# Minibinder edits against a Bacteroidota DUF4440 protein

The target is a DUF4440 domain-containing protein from Bacteroidota. Its binding site spans a helix, several strands and nearby loops, and mixes aromatic side chains with lysines and arginines.

Target sequence: MKQFLIVLTMLACGISSKAQTAEDSVKAVINKMFLAMKEGNGDNLKSTFSDSLVFQAISKNKDGRDVVKNVDPVGFINFISKEAPGNADERIVFDVVKVDGALAIAWTPYNFYYKGAFSHCGVNSFQLIRLNGEWKIQYLIDTRRKQGCVVQQ

Starting 65-residue minibinder: MPKLKYPEDFTEEQKAEMREYAREELIDFLRANGDDPDDYPTLDDMVDFYLFTAVDKDTLYLFFG

Computed backbone of the complex, before any changes:
């Protein structure tokens, strides 16, 4: 009876520890992406993406209608690789993070500063996948605005 | 699929055309959100970031051409 209770306690602690580690690992990949952007480190930025990344932005056309733009990840990585450290400074909070096996999602409100000045704000919607034991960003779509930021300042 | 060659593969003329397109799209986006582009003295700094994070890749492909 004591041995059975010890085994159940160790199993429960192990399960809880693995779930915490998965969420922490997902957050670490997203934080690595924004640190790589801030450092101008294109190699570290690329390392957070899956090879099949879909990168999109929600914009408005001149008629005020919402439209989706399909961003080229190669162009984005190359742009960041040429930026001086500190130029691309995106500051996020983690509002929602959920993990289900090899799938994760994150909802990250953000403020973006470019060359030290406020540029815009919005929300990132991330989808991540675990491939060969590593979390990679599989899908990213964002909103942008200059007023009504979710994260103040 | 075509092999994208950024940014080394663009001439200075192509880059200028891409930036002008991105400036026009950014201005349209700001106005559509009720913002006045003239209130933003840093607009030129925003153009390059907008170009590589919010201009459709099929549109950028036209400048290869």
């Amino acid at each position: 009876m004591k041995q059975f209770l010890i085994v159940l306690t160790m199993l429960a602690c192990g399960i809880s520890s693995k779930a915490q580690t998965a969420e922490d690992s997902v957050k670490a990949v997203i934080n690595k992406m924004f640190l790589a952007m801030k450092e101008g480190n294109g190699d570290n930025l690329k390392s957070t993406f899956s090879d099949s990344l879909v990168f999109q932005a929600i914009s408005k056309n001149k008629d005020g209608r919402d439209v989706v733009k399909n961003v080229d990840p190669v162009g984005f990585i190359n742009f960041i690789s040429k930026e001086a450290p500190g130029n691309a400074d995106e500051r996020i909070v983690f509002d929602v993070v959920k993990v289900d096996g090899a799938l994760a999602i994150a909802w990250t409100p953000y403020n973006f500063y470019y060359k030290g000045a406020f540029s815009h704000c919005g929300v990132n919607s991330f989808q991540l996948i675990r491939l060969n034991g590593e979390w990679k960003i599989q899908y990213l779509i964002d909103t942008r605005r200059k007023q009504g930021c979710v994260v103040q300042q | 699929m075509p092999k994208l060659k950024y940014p080394e593969d663009f001439t200075e003329e192509q880059k200028a055309e891409m930036r002008e397109y991105a400036r026009e799209e950014l201005i349209d986006f700001l106005r559509a959100n009720g913002d006045d582009p003239d209130d933003y003295p840093t607009l030129d700094d925003m153009v390059d970031f907008y170009l590589f994070t919010a201009v459709d890749k099929d549109t950028l492909y036209l400048f290869f051409g």

All structures and effects here come from computation, not experiment. Each variant is made from and compared with the template, the best design up to that point. Edited residues always belong to the binder.

## Phe52→Lys

Predicted affinity after Phe52→Lys stands far below the template's. Phe52, in the binder's second helix, rests against target Gly75 and Phe79, whereas the lysine variant has no reliable pose. A charged side chain probably suits this nonpolar patch poorly.

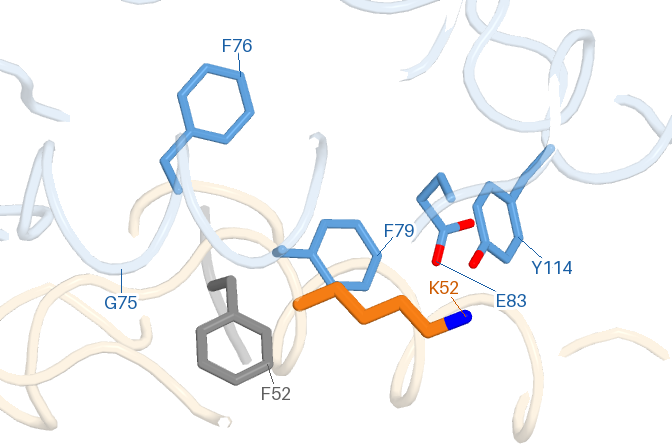
Phe52→Lys overlaid on the template's pose near target Gly75 and Phe79, with the old side chain gray, the new one orange and target residues blue. Throughout, dashed lines are the polar contacts of just the one model drawn; only those that persist from model to model count as bonds in the text.

## Asn33→Glu and Thr53→Ser

Swap in Asn33→Glu and Thr53→Ser and the design is predicted to bind more strongly. Asn33, in the first helix, only leans on target Lys60; glutamate adds a salt bridge to it and reaches target Arg145. Ser53 keeps threonine's contact with target Phe76 and hydrogen bonds to Arg144. Charge pairing is a plausible cause, but neither edit is tested alone. Both carry forward.

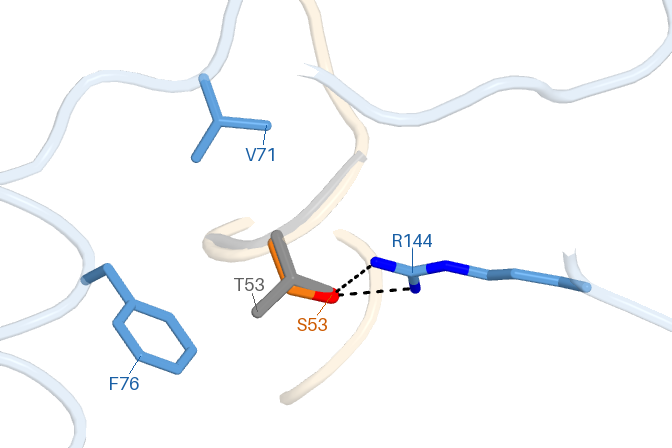
Thr53→Ser with target Val71, Phe76 and Arg144.

## Phe29→Asp

Set against the template, the Phe29→Asp variant is indistinguishable in predicted binding. This first-helix residue trades packing against target Arg144 for contact with Ser59 and a hydrogen bond to the Lys60 backbone. Binder Tyr50 loses its hydrogen bond to target Ser59, so gains and losses may cancel. Phe29 stays.

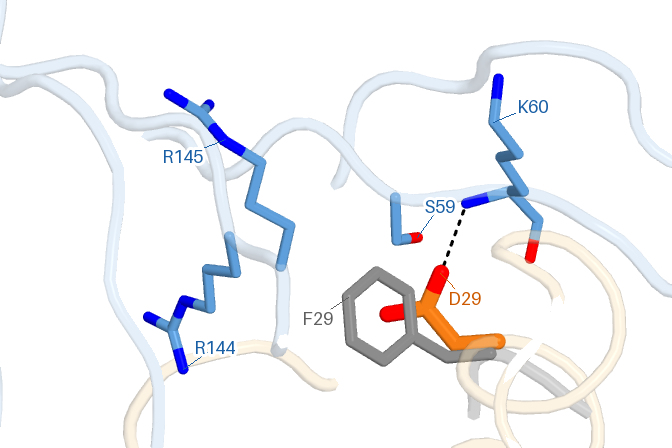
Phe29→Asp with target Ser59, Lys60 and Arg144.

## Phe52→Ile and Asp56→Glu

After Phe52→Ile and Asp56→Glu, computed affinity falls far below the template's. In the template, Phe52 meets target Phe79 and loop residue Asp56 hydrogen-bonds to the target's Asn70 backbone. No credible pose emerges for the variant, and either edit could be responsible.

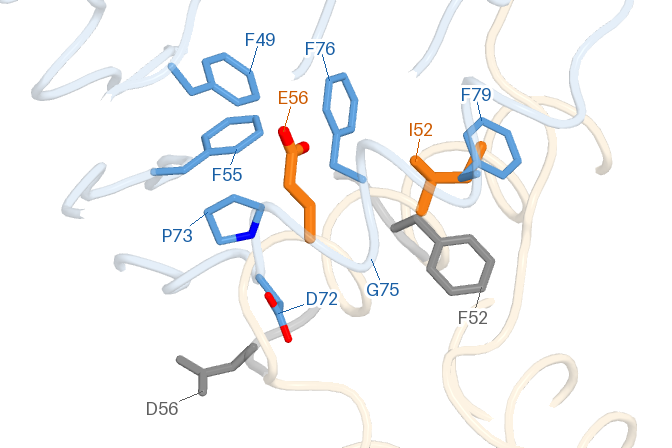
Phe52→Ile and Asp56→Glu overlaid on the template's pose near target Asp72, Gly75 and Phe79.

## Glu25→Gln and Ala54→Glu

With Glu25→Gln and Ala54→Glu, the design is expected to be a much weaker binder, and its pose is uncertain. Glutamine removes the charge that pairs first-helix Glu25 with target Lys69. Ala54, in a loop, just grazes target Ala57, Lys69, Val71 and Arg144, where glutamate may not fit. Their effects cannot be separated.

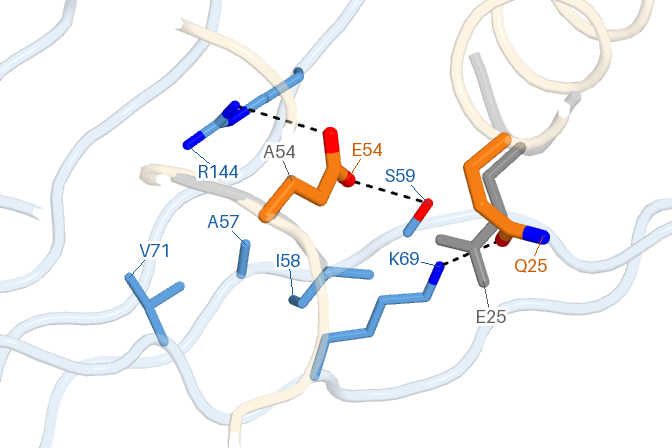
Ala54→Glu and Glu25→Gln with target Ala57, Lys69, Val71 and Arg144.

## Phe49→Tyr

The Phe49→Tyr variant matches the template in modelled binding. Either ring, projecting from the second helix, nestles among target Phe76, Phe79, Phe112, Tyr114 and His120. This aromatic pocket seems to accept the hydroxyl without rewarding it, and Phe49 stays.

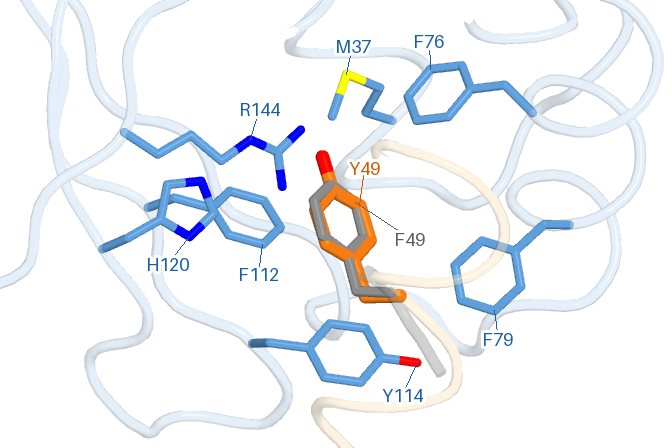
Phe49→Tyr with target Phe76, Phe79, Phe112, Tyr114 and His120.

## Glu8→Arg and Glu33→Arg

Predicted affinity after Glu8→Arg and Glu33→Arg lies far below the template's, with no dependable pose. Loop residue Glu8 lies near target Lys82, and Glu33 pairs with target Lys60. Both edits bring positive charge toward lysines, so repulsion is likely, though each one's share is unknown.

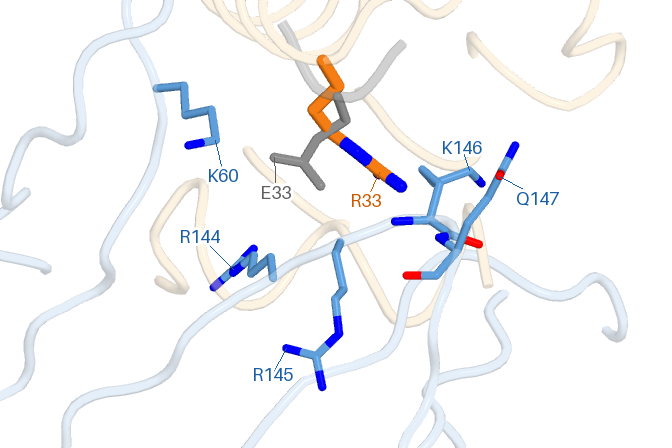
Glu33→Arg overlaid on the template's pose near target Lys60, Arg145 and Lys146.

## Asp48→Asn

Swap in Asp48→Asn and the design is predicted to bind much like the template. Asp48, in the second helix, rests on target Phe79, which asparagine only brushes. Neither the charge nor that contact appears important. The edit is not kept.

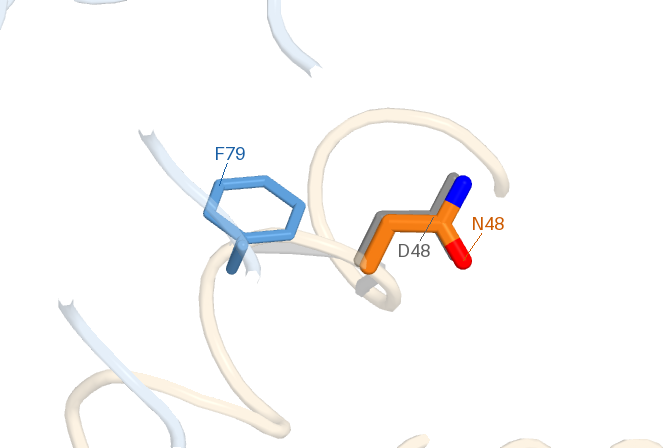
Asp48→Asn beside target Phe79.

## Asp35→Glu

Compared with the template, the Asp35→Glu variant shows superior predicted binding. This loop residue keeps its contact with target Lys146 and gains a hydrogen bond to Gln147. The extra methylene probably supplies the reach while preserving a charge suited to this basic region. Glu35 joins the template.

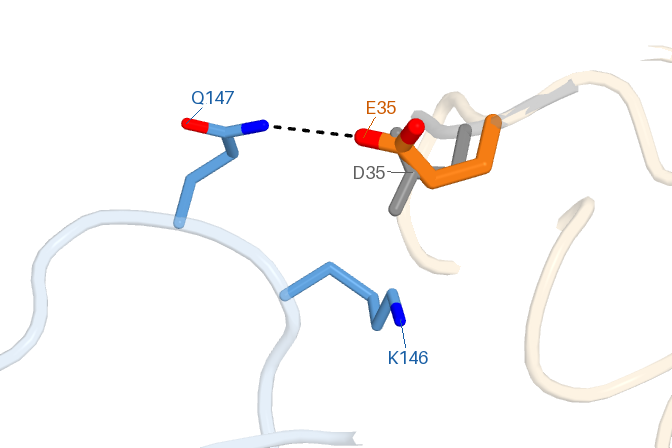
Asp35→Glu with target Lys146 and Gln147.

## Glu8→Pro and Lys57→Pro

Computed affinity after Glu8→Pro and Lys57→Pro stands below the template's. Position 8 loses its backbone hydrogen bond to target Lys82. Position 57, in the third helix, still touches target Asn70 and Asp72 but loses its backbone hydrogen bond with Asn70. Proline's rigid ring and missing amide hydrogen could matter at either site.

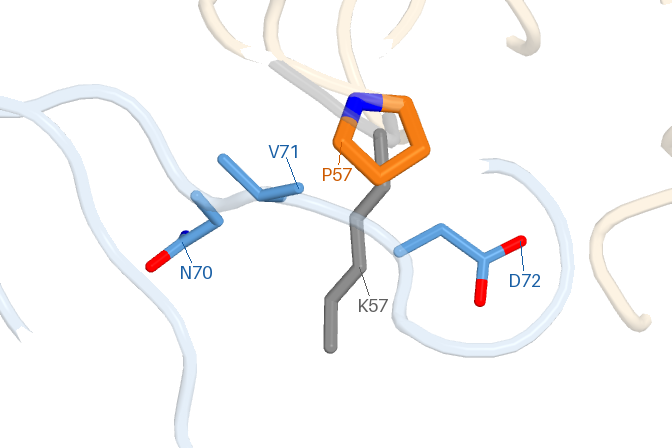
Lys57→Pro with target Asn70, Val71 and Asp72.

## Ala32→Trp

Introduce Ala32→Trp and the design ends up a weaker predicted binder. Ala32, in the first helix, sits against target Lys60. Tryptophan also reaches target Lys62, Asp63 and Gly64, and hydrogen-bonds to the Lys62 backbone. However, binder Glu33 loses its salt bridge to Lys60 and binder Phe49 loses target His120, suggesting that the bulk shifts the binder.

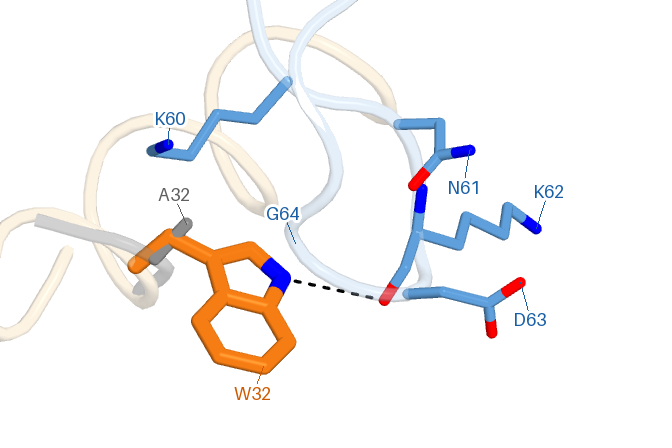
Ala32→Trp beside target Lys60, Lys62, Asp63 and Gly64.

## Phe52→Met

Against the template, the Phe52→Met variant is inferior in modelled binding. Methionine still touches target Gly75 and Phe79, but binder Phe49 slips from target His120. A flexible chain may cover this surface less well than a flat ring.

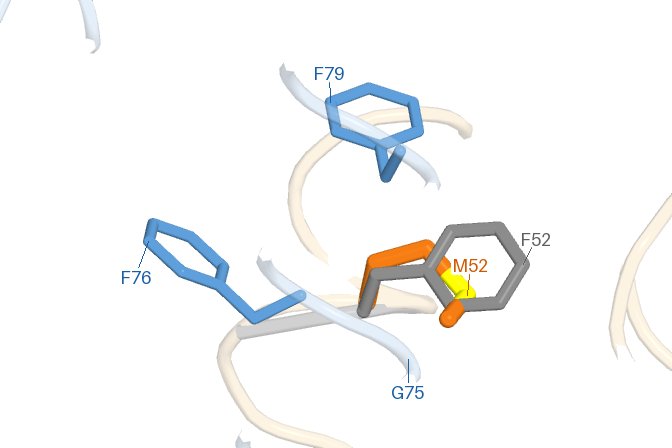
Phe52→Met with target Gly75, Phe76 and Phe79.

## Asp28→Gln and Glu33→Ser

Predicted affinity after Asp28→Gln and Glu33→Ser stands level with the template's. First-helix Gln28 keeps aspartate's contact with target Lys62 and adds Asn61. Ser33 gives up the salt bridge to target Lys60 and the hydrogen bond to the Lys146 backbone. Either Gln28 compensates or those bonds are dispensable. Neither edit is kept.

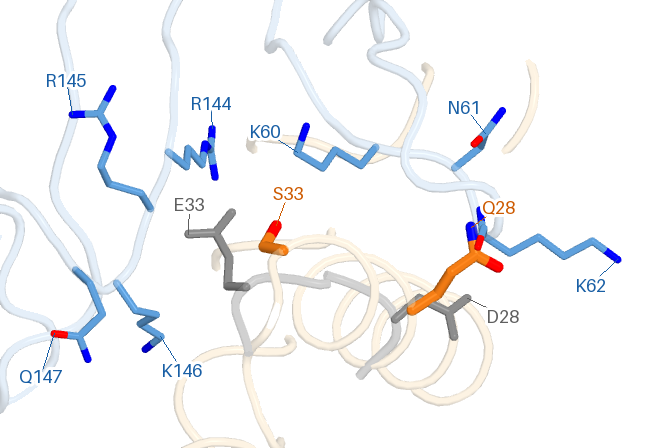
Glu33→Ser and Asp28→Gln with target Lys60, Asn61, Lys62 and Lys146.

## Phe29→Glu

With Phe29→Glu, the design is expected to bind about as well as the template. The side chain leaves target Arg144 and Lys146 for Ser59, while binder Glu33 loses its salt bridge and binder Tyr50 its hydrogen bond. As with aspartate, the ring appears replaceable, but without gain, so Phe29 remains.

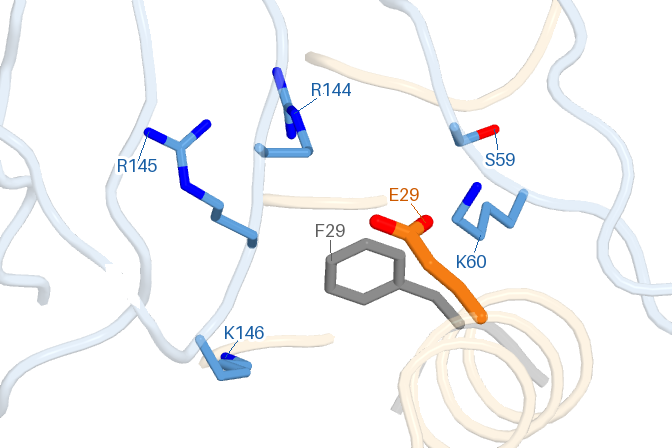
Phe29→Glu with target Ser59, Arg144 and Lys146.

## Ala32→Leu and Phe52→Met

The variant with Ala32→Leu and Phe52→Met is far inferior to the template in predicted binding. Leu32 adds target Gly64 to alanine's Lys60 contact, and Met52 retains target Gly75 and Phe79. The binder's Glu33 salt bridge and Phe49's contact with target His120 both disappear. Met52 alone costs less, suggesting that leucine contributes.

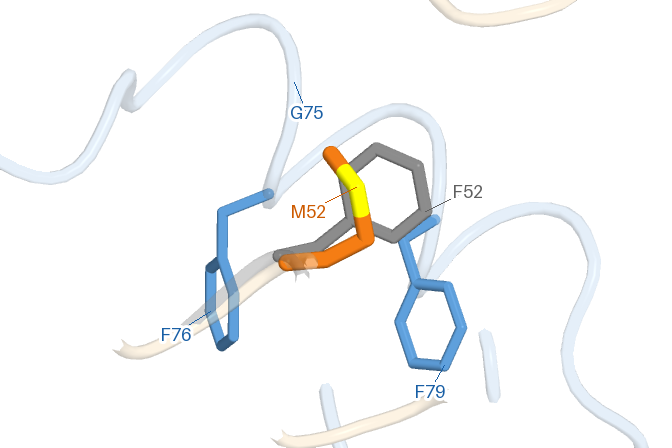
Phe52→Met in the double variant, with target Gly75, Phe76 and Phe79.

## Glu25→Ser

Modelled affinity after Glu25→Ser stands below the template's. The salt bridge to target Lys69 is gone, and serine finds no stable partner. This position appears to need glutamate's charge, its reach, or both.

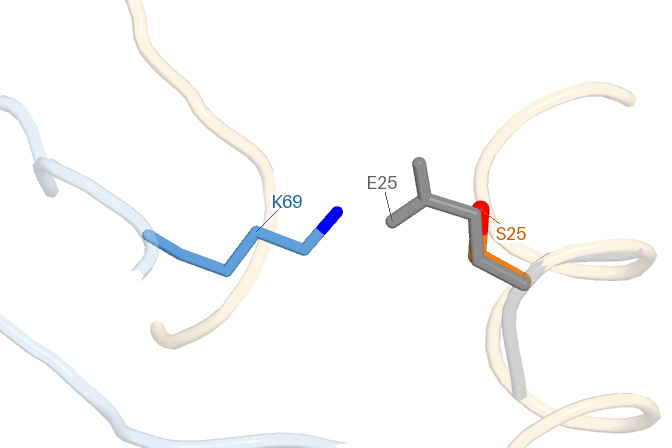
Glu25→Ser near target Lys69.

## Ala32→Leu

Swap in Ala32→Leu alone and the design is predicted to bind much more weakly. Leucine touches target Lys60 and Gly64, but binder Glu33 again loses Lys60 and binder Phe49 loses target His120. Since other variants shed that salt bridge harmlessly, broader crowding is the likelier cause. The contacts do not settle why leucine costs more than tryptophan.

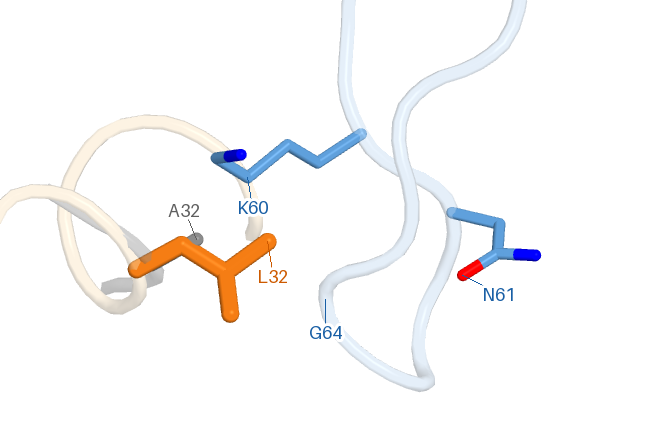
Ala32→Leu with target Lys60, Asn61 and Gly64.

## Glu8→Pro and Ala54→Asp

Set against the template, the variant with Glu8→Pro and Ala54→Asp has far poorer predicted binding and no trustworthy pose. Proline may disrupt position 8's backbone bond to target Lys82, while aspartate puts charge near target Ala57 and Val71. Both acidic replacements of Ala54 accompany a lost pose, though neither is tested alone.

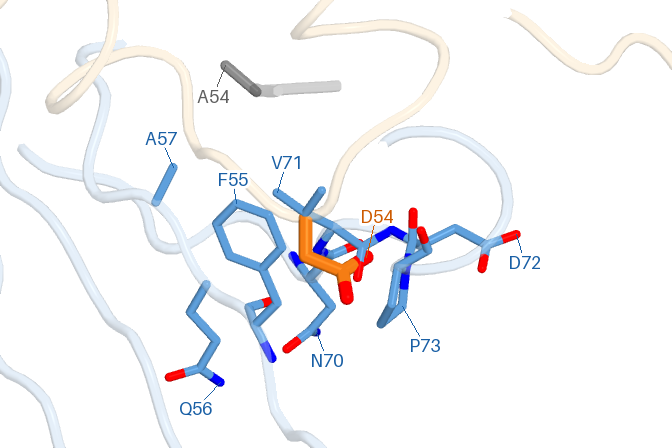
Ala54→Asp overlaid on the template's pose near target Ala57, Asn70 and Val71.

## Phe52→Leu

Computed affinity after Phe52→Leu stands far below the template's. Leucine still touches target Gly75 and Phe79, so the contacts alone do not explain the drop. Together with methionine, it suggests that ring shape matters here beyond hydrophobicity.

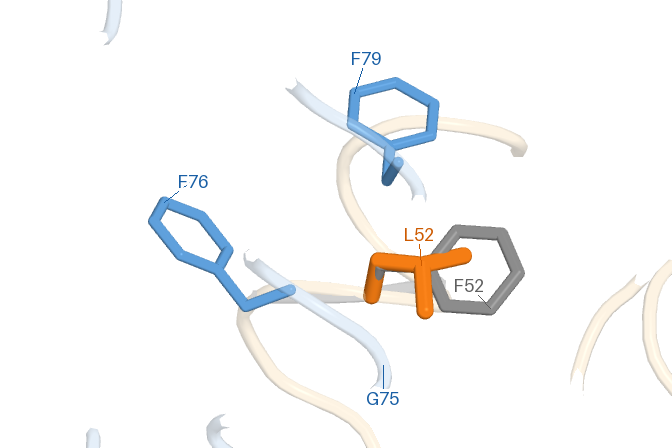
Phe52→Leu with target Gly75, Phe76 and Phe79.

## The final design

The best design carries Asn33→Glu, Asp35→Glu and Thr53→Ser. It is predicted to bind better than the starting design, with a confidently modelled interface.

Final sequence: MPKLKYPEDFTEEQKAEMREYAREELIDFLRAEGEDPDDYPTLDDMVDFYLFSAVDKDTLYLFFG

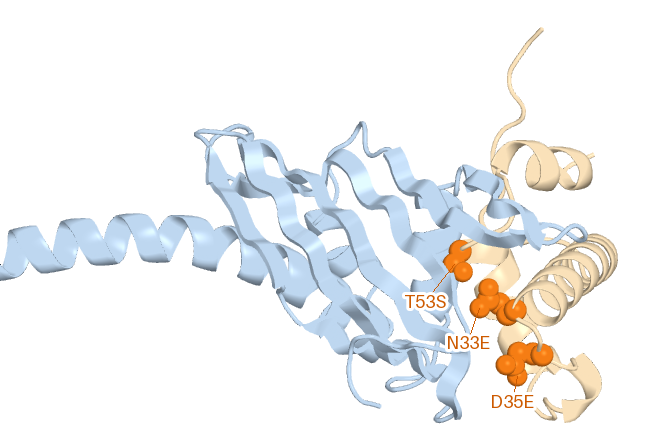
The final complex, with the target pale blue, the binder pale orange and side chains that differ from the start as orange spheres.

## What the target wants

The predictions favor an aromatic core on the binder's second helix: phenylalanine at 52 against target Gly75 and Phe79, and phenylalanine or tyrosine at 49 in the neighboring pocket. Beside it, Ser53 hydrogen-bonds to target Arg144.

Around this core, they favor glutamate at 25 for target Lys69 and at 35 for target Lys146 and Gln147. Glutamate at 33 suits target Lys60 but may not be essential. Binder position 32 does best as alanine, while 29 tolerates acids and 48 tolerates asparagine.

The clearest things to avoid are non-aromatic residues at 52, bulk at 32 and serine at 25. On the weaker evidence of paired edits, the predictions also discourage acids at 54, and arginine at 8 and 33 or proline at 8 and 57.